The starting design is a 90-residue helical minibinder that rests its second and third helices against a putative arylesterase from Megasphaera.

Target sequence: MKLLCLGDSLTYGFAVQPDQSWTALVSAKSLIHIDNEGQCGDTTTGMVYRLHQFDLSRYDAFFVMGGSNDILLDGDLENICRNIRNIVTTFKAQGKPVYLGIPPLTTMESAMYGWQNARDVEKHNDQLRQYRQWLLSYGKETGCHIIDFYEALFNAKRRTGRNLYADGVHPNAEGYAVLAREVLKVMGG

Starting binder sequence: LAEFAKALEGLSDKEVKNIKDHIKWVFRFAKKNGGSLEQVKAMLVLALKGELENADNLDEVIDELVEFYKKVAASDDDEEAFAFLDKRRN

Here is the predicted structure of the unmutated complex.
């Protein structure tokens, strides 16, 4: 199966070695061939622009996850949702499976690194929670397969007690392995 | 940005673009949030360690980019400030 992954730094695999990203781990542990089109810093608006540069006929399935940068830049949630609709509608027109990623929350450590101000952490996480509810509903409405990284990291933190973030926004290597396991669970079975 | 140009030698155009995009992303967020130079340095370490792991001057590159960020932080025009990264090929 040839999979196009469209996204941002969480798809690119920021903050870890290339072979520790969830896309690399999925490719190493399966027959899924991934074209990784994660771009660090990308917003959903930038993802819509890039979407038209790909030959979509080459792929058997599609993955999209975005909106974290938009939210951290104080972007409007309605605009994010509109952009995700545009991308998913375009992928659905290919008549092939579409996987819809739900980005994780941030932690206070993100403010220590400067990704967001400490006073904004809860506001942005509230927007990420609202966005997750929209993604779940939209995925059900459109028949997308949900890959819920939000829940996967939350459950793994609760189970192990370990910090799964590198910088309060991006997973560390163990966190990316948790994400890869979630992807394999949804796509493999 | 002599050390930065040296570290980019032998990399593909795509690798160079990714590295420059990572730096611009770090600077944009740091400037928006009033980030300290220590925070910029920490983010640059994360952004570059997997991308420039073969560079024997990575510490010098990071120090250069932190100094360059001082100009970005003082600039009234982010796009003009970032254009200096794009002009410094070699």
């Amino acid at each position: 199966m040839k999979l196009l992954c469209l996204g941002d730094s969480l798809t690119y695999g920021f903050a870890v070695q290339p072979d520790q990203s969830w896309t690399a781990l999925v490719s190493a542990k399966s027959l899924i061939h991934i074209d990784n089109e994660g771009q660090c810093g990308d917003t959903t608006t930038g993802m819509v622009y890039r979407l038209h540069q790909f030959d979509l006929s080459r792929y058997d399935a599609f993955f999209v996850m975005g909106g974290s940068n938009d939210i951290l830049l104080d972007g409007d949630l309605e605009n994010i949702c509109r952009n995700i609709r545009n991308i998913v509608t375009t992928f659905k027109a290919q008549g092939k499976p579409v996987y819809l990623g739900i980005p994780p929350l941030t932690t206070m450590e993100s403010a220590m690194y400067g990704w967001q101000n400490a006073r904004d952490v809860e506001k942005h996480n509230d927007q990420l929670r609202q966005y997750r509810q929209w993604l779940l509903s939209y995925g059900k409405e459109t028949g997308c397969h949900i890959i819920d990284f939000y829940e996967a990291l939350f459950n793994a933190k609760r189970r192990t007690g370990r910090n799964l973030y590198a910088d309060g926004v991006h997973p560390n290597a163990e966190g990316y392995a948790v994400l890869a396991r979630e992807v394999l669970k949804v796509m493999g079975g | 940005l002599a050390e930065f140009a040296k570290a980019l030698e032998g990399l593909s155009d795509k690798e160079v673009k990714n590295i420059k995009d990572h730096i611009k992303w770090v600077f944009r967020f740091a400037k928006k949030n009033g980030g300290s130079l220590e925070q910029v340095k920490a983010m640059l370490v994360l952004a570059l360690k997997g991308e420039l792991e073969n560079a024997d001057n990575l510490d010098e590159v990071i120090d250069e980019l932190v100094e360059f960020y001082k100009k970005v932080a003082a600039s009234d025009d982010d796009e003009e400030a970032f254009a200096f990264l794009d002009k410094r090929r070699n």

On binder helix 2, W25 lies among target S9, F14, C40, G41, W115 and H170, while F29 meets target N69, L72, L73 and W115. Helix 3 lays A42, M43, L46 and A47 across a surface formed largely by target F14, Y113 and W115. Polar contacts border this mostly hydrophobic core. All structures and binding outcomes here are computed rather than measured, and may be mistaken. Each mutant is built on and compared with the running best, initially the starting design.

## Mutant 1: W25E+N33S

With W25E+N33S, the binder is predicted to bind far more weakly than the running best. E25 keeps target C40, G41 and W115 and hydrogen bonds to the G41 backbone, but loses S9, F14, H170 and the hydrogen bond to N69. Binder S33 retains the backbone hydrogen bond to target G114 but not to W115. Placing a charge among aromatic side chains is a likely cost, although the two substitutions are not separated.

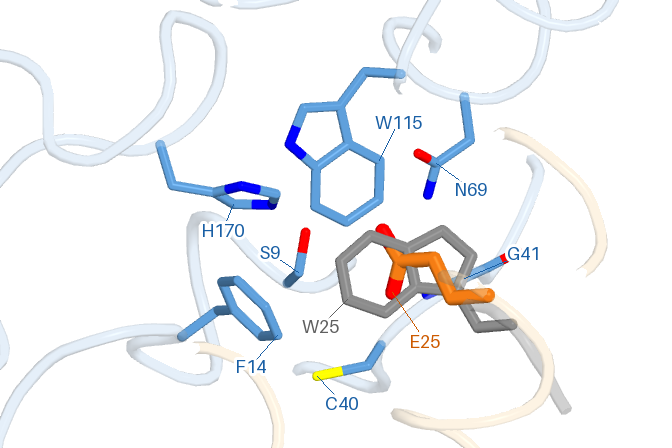
W25E beside target F14, C40, N69, W115 and H170, with the old side chain gray, the new one orange and target residues blue. Dashes in these pictures mark polar contacts in a single prediction; the discussion ignores those that don't recur across predictions.

## Mutant 2: F29M+N33R

All told, the F29M+N33R variant is expected to bind about as well as the running best. M29 keeps target L73 and W115 but leaves N69 and L72. R33 hydrogen bonds to the target backbone at L72 instead of G114 and W115. The bonds from binder W25 to target N69 and from binder K32 to target D74 also disappear. The contacts do not explain why these losses cost so little, and neither substitution is kept.

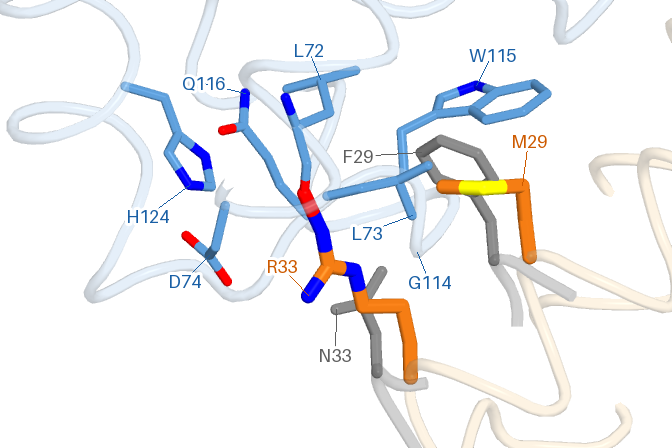
F29M+N33R near target L72, L73, G114 and W115.

## Mutant 3: K32I+M43Y

The K32I+M43Y variant is assessed next, and its predicted binding is far weaker than that of the running best. Beforehand, binder K32 touches target L73 and forms a salt bridge with D74, while binder M43 lies against target Y113 and W115. The mutant cannot be placed reliably on the target, so its contacts are unknown. Loss of the charge pair and crowding by tyrosine are both plausible causes.

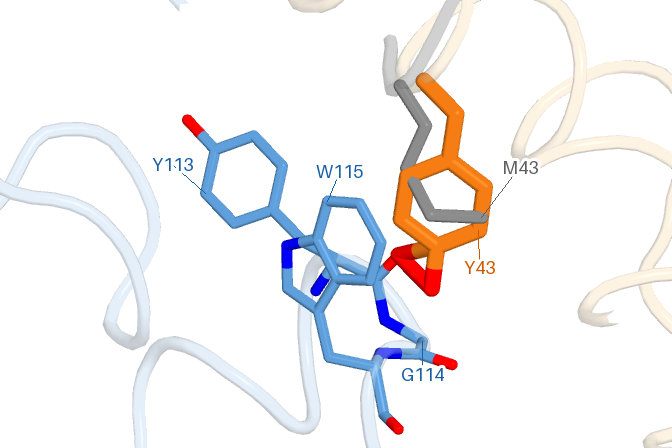
M43Y beside target Y113, G114 and W115.

## Mutant 4: H22A+E51P

Adding H22A+E51P to the binder should make binding far tighter. In helix 2, H22 touches target Y12 and C40, whereas A22 touches only C40. In a binder loop, P51 gives up the glutamate's hydrogen bond to target Y12 and only grazes Y12 and P18. Elsewhere, binder N18 now meets target Y12, and binder K14 gains a hydrogen bond to the target N36 backbone and a salt bridge with E37. Removing bulk around Y12 may let helix 2 settle closer, though neither substitution can be credited alone. This mutant becomes the running best.

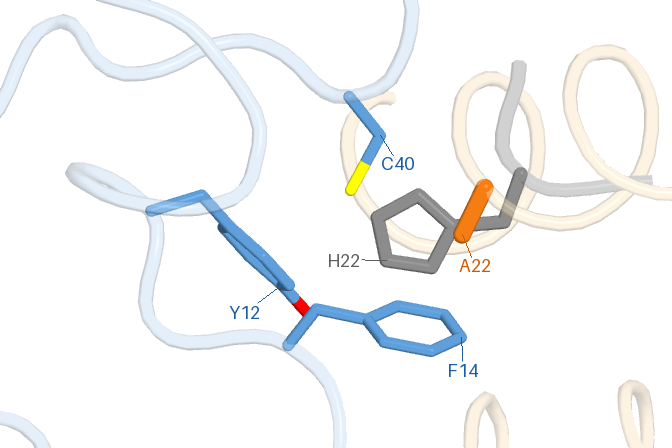
H22A beside target Y12, F14 and C40.

## Mutant 5: G50D+E53A

Carrying G50D+E53A, the binder is modelled to bind about as strongly as the running best. At the end of helix 3, where glycine makes little contact, D50 rests on target V16 and Q17 and hydrogen bonds to the V16 backbone. A53 loses the glutamate's contact with target Q17. Binder K49 gains a bond to the target A15 backbone, while binder K14 loses its salt bridge. These peripheral changes appear to cancel, and the pair is not retained.

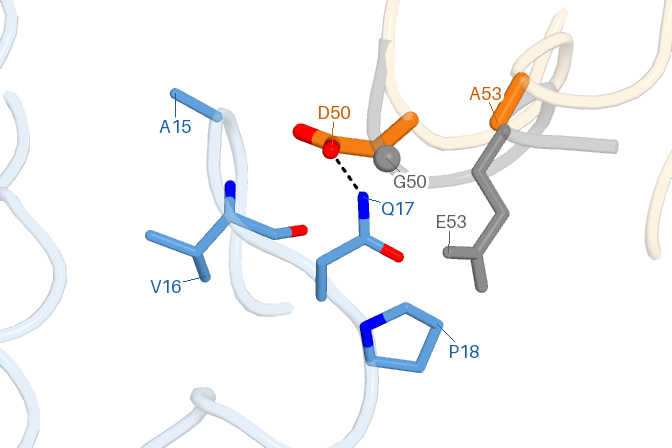
G50D+E53A along target A15, V16, Q17 and P18.

## Mutant 6: A22L+K32F

Overall, the A22L+K32F variant is predicted to bind the target more weakly. L22 reaches target F14 as well as C40, and F32 stays on target L73 but cannot pair with D74. Binder K14 loses its bonds to target N36 and E37, as does binder K17 to target Q39. Renewed bulk at position 22 may displace the start of helix 2, and the missing charge at 32 may add to the cost.

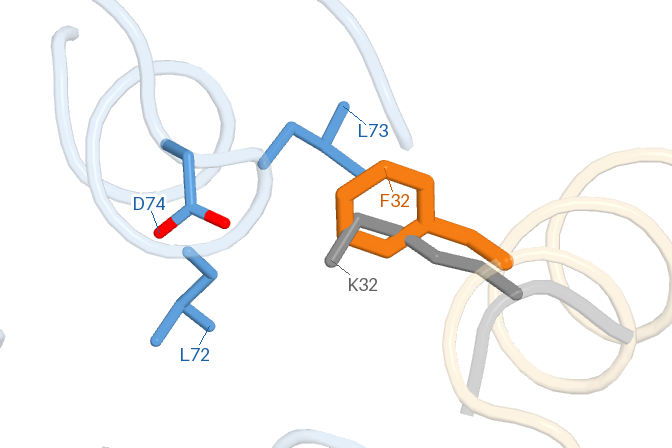
K32F beside target L72, L73 and D74.

## Mutant 7: K32H+Q39V

For the K32H+Q39V variant, computed binding is weaker than that of the running best. H32 has no lasting contact with the target, forfeiting both L73 and D74. In helix 3, binder Q39 hydrogen bonds to the target backbone at A111 and M112, whereas V39 merely touches Y113. Both substitutions remove a long polar side chain that reaches a complementary partner, which probably accounts for the decline.

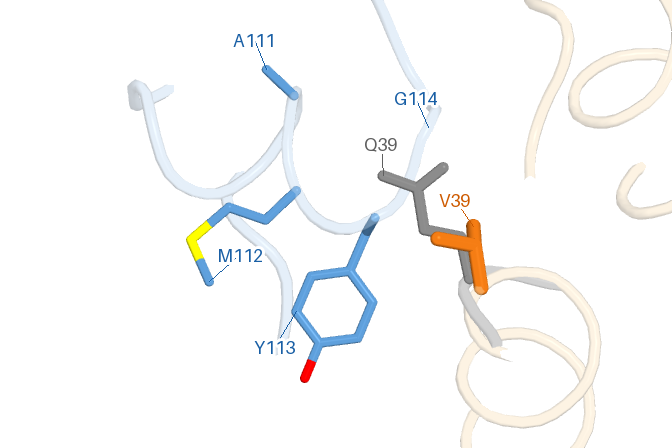
Binder Q39V near target A111, M112 and Y113.

## Mutant 8: A22L+V26M

Adding A22L+V26M is expected to make binding far weaker. L22 again meets target F14 and C40, and M26 presses on target F14 and W115, where valine only brushes W115. Binder K17 and D21, however, both lose target Q39. Larger side chains on consecutive turns may prop helix 2 away from the surface. Both mutants containing A22L fare poorly, but neither tests it alone.

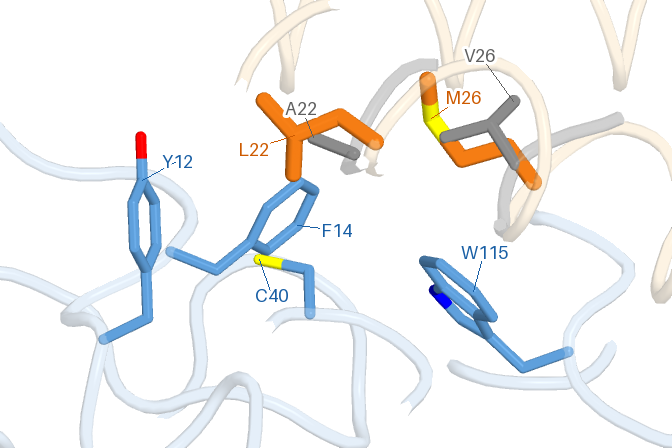
A22L+V26M against target Y12, F14, C40 and W115.

## Mutant 9: N18D+Y69F

The N18D+Y69F binder is predicted to bind about as strongly as the running best. D18 lies against target Y12 just as asparagine does, and binder position 69, in helix 4, has no persistent target contact with either ring. Binder K14 loses its salt bridge to target E37, again suggesting that this pair is dispensable. The running best is unchanged.

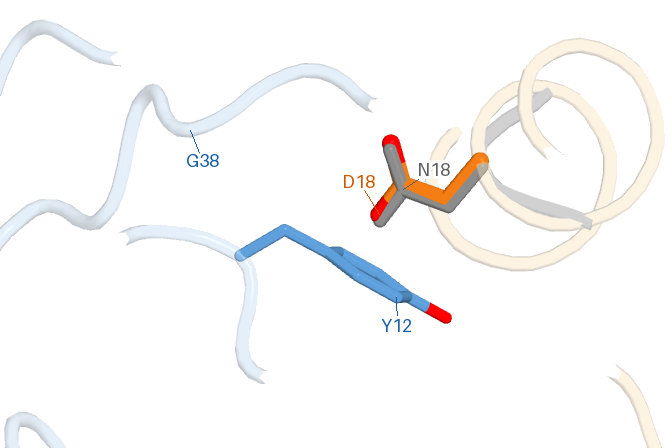
Binder N18D beside target Y12 and G38.

## Mutant 10: K14R+N18R

On balance, the K14R+N18R variant shows no appreciable change in modelled binding. R14 preserves the lysine's bonds to target N36 and E37. R18 stays on target Y12 and adds hydrogen bonds to the N36 and G38 backbone. Meanwhile, binder K17 and D21 lose target Q39, and binder N33 loses target Q116. One set of surface contacts seems to replace another, and the substitutions are not kept.

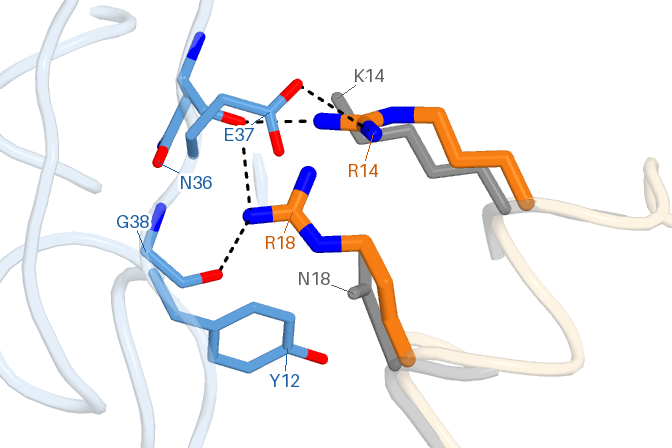
Binder K14R+N18R near target Y12, N36, E37 and G38.

## Mutant 11: A47I+K49S

Next is the A47I+K49S variant, whose predicted binding is far weaker than that of the running best. In helix 3, I47 contacts target F14 as alanine does, while S49 loses the lysine's faint contact with target A15 and Q17. Binder D21 also leaves target Q39. These small changes hardly explain so large a drop, but a branched side chain may fit poorly where the helix passes close to F14.

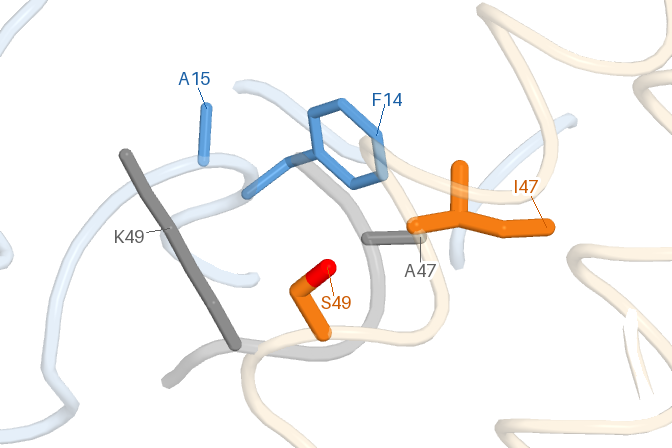
A47I+K49S beside target F14 and A15.

## Mutant 12: A42V+A47V

Introducing A42V+A47V is expected to weaken binding greatly. The valines keep the alanines' partners, target Y113 and F14 respectively, but the surrounding contacts shift. Binder R28, F29 and K32 gain contacts, while binder K14, A22 and Q39 lose theirs with target N36, C40 and Y113, in that order. Extra bulk beneath helix 3 may tilt the binder, an inference consistent with the mutant containing A47I.

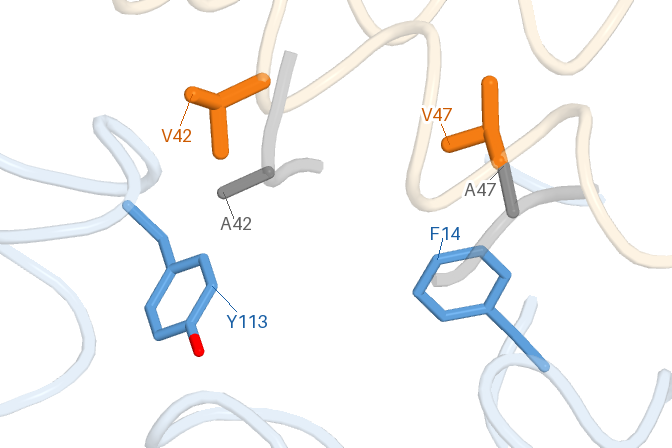
A42V+A47V against target F14 and Y113.

## Mutant 13: W25M+F84E

With W25M+F84E, the binder is predicted to bind more strongly than the running best. M25 keeps target S9, F14, C40, G41 and W115, giving up H170 and the hydrogen bond to N69, which binder F29 now touches. Position 84, in binder helix 5, makes no sustained target contact before or after. Flexible, nonpolar methionine may fit the pocket more easily than tryptophan without introducing the charge of glutamate, although an indirect effect of F84E cannot be excluded. Both substitutions are carried forward.

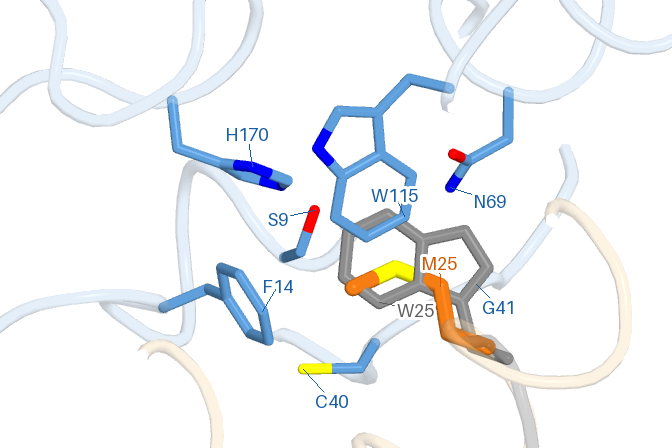
W25M among target S9, F14, C40, G41, N69, W115 and H170.

## Mutant 14: E53K+N54K

All told, the E53K+N54K variant is computed to bind much like the running best. K53 only skims target Q17, on which the glutamate rests, and binder position 54 has no stable contact in either form. This binder loop appears to tolerate a considerable change in charge. Neither substitution is retained.

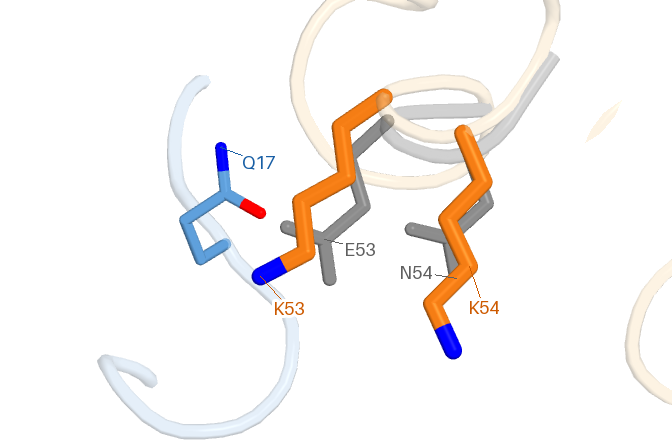
E53K+N54K near target Q17.

## Mutant 15: F29M+K49Q

The variant assessed here is F29M+K49Q, and its predicted binding is on par with that of the running best. M29 keeps target L72, L73 and W115 but loses N69, while Q49, like lysine, scarcely reaches target Q17. As in mutant 2, methionine seems able to cover this hydrophobic patch in place of phenylalanine. The running best stands.

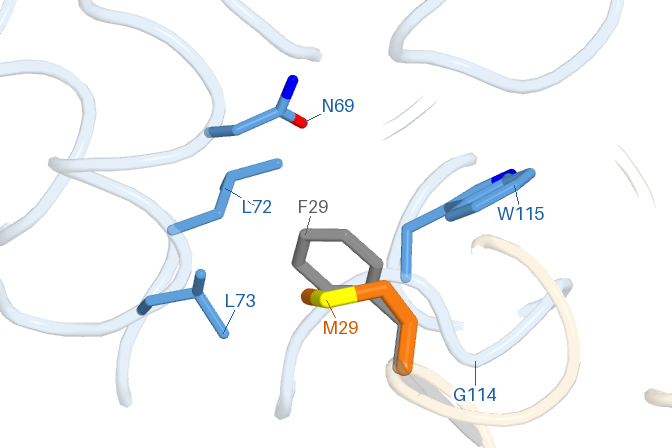
F29M beside target N69, L72, L73 and W115.

## The resulting design and the target's preferences

The highest-ranked design is mutant 13, which carries H22A+W25M+E51P+F84E and is predicted to bind far more strongly than the starting design, with a confidently modelled interface.

Final binder sequence: LAEFAKALEGLSDKEVKNIKDAIKMVFRFAKKNGGSLEQVKAMLVLALKGPLENADNLDEVIDELVEFYKKVAASDDDEEAFAELDKRRN

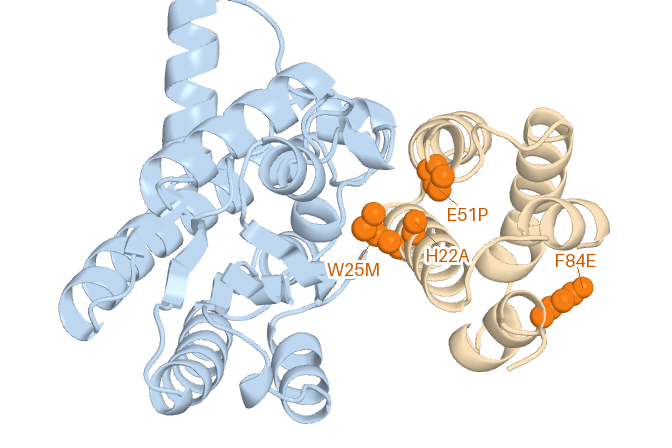
The whole final complex, with the target pale blue, the binder pale orange and the side chains of H22A+W25M+E51P+F84E as orange spheres.

The predictions favor a close-fitting nonpolar face over target F14, C40, L73, Y113 and W115, carried by binder positions 25, 29, 43 and 46. Methionine suits 25, either phenylalanine or methionine suits 29, and the best design retains M43 and L46. Around them, small side chains are preferred, with alanine at 22, 42 and 47 and valine at 26, accompanied by proline in the loop at 51. At the rim, the predictions favor binder K32 opposite target D74 and binder Q39 against the target backbone at A111 and M112. Binder positions 14, 18, 50, 53 and 54 appear more permissive.

Because substitutions come in pairs, each of these preferences is an inference. Together they argue against a charge at binder position 25, tyrosine at 43, removal of the polar anchors at 32 and 39, and added bulk at 22, 26, 42 or 47, even where a larger side chain would touch more of the target.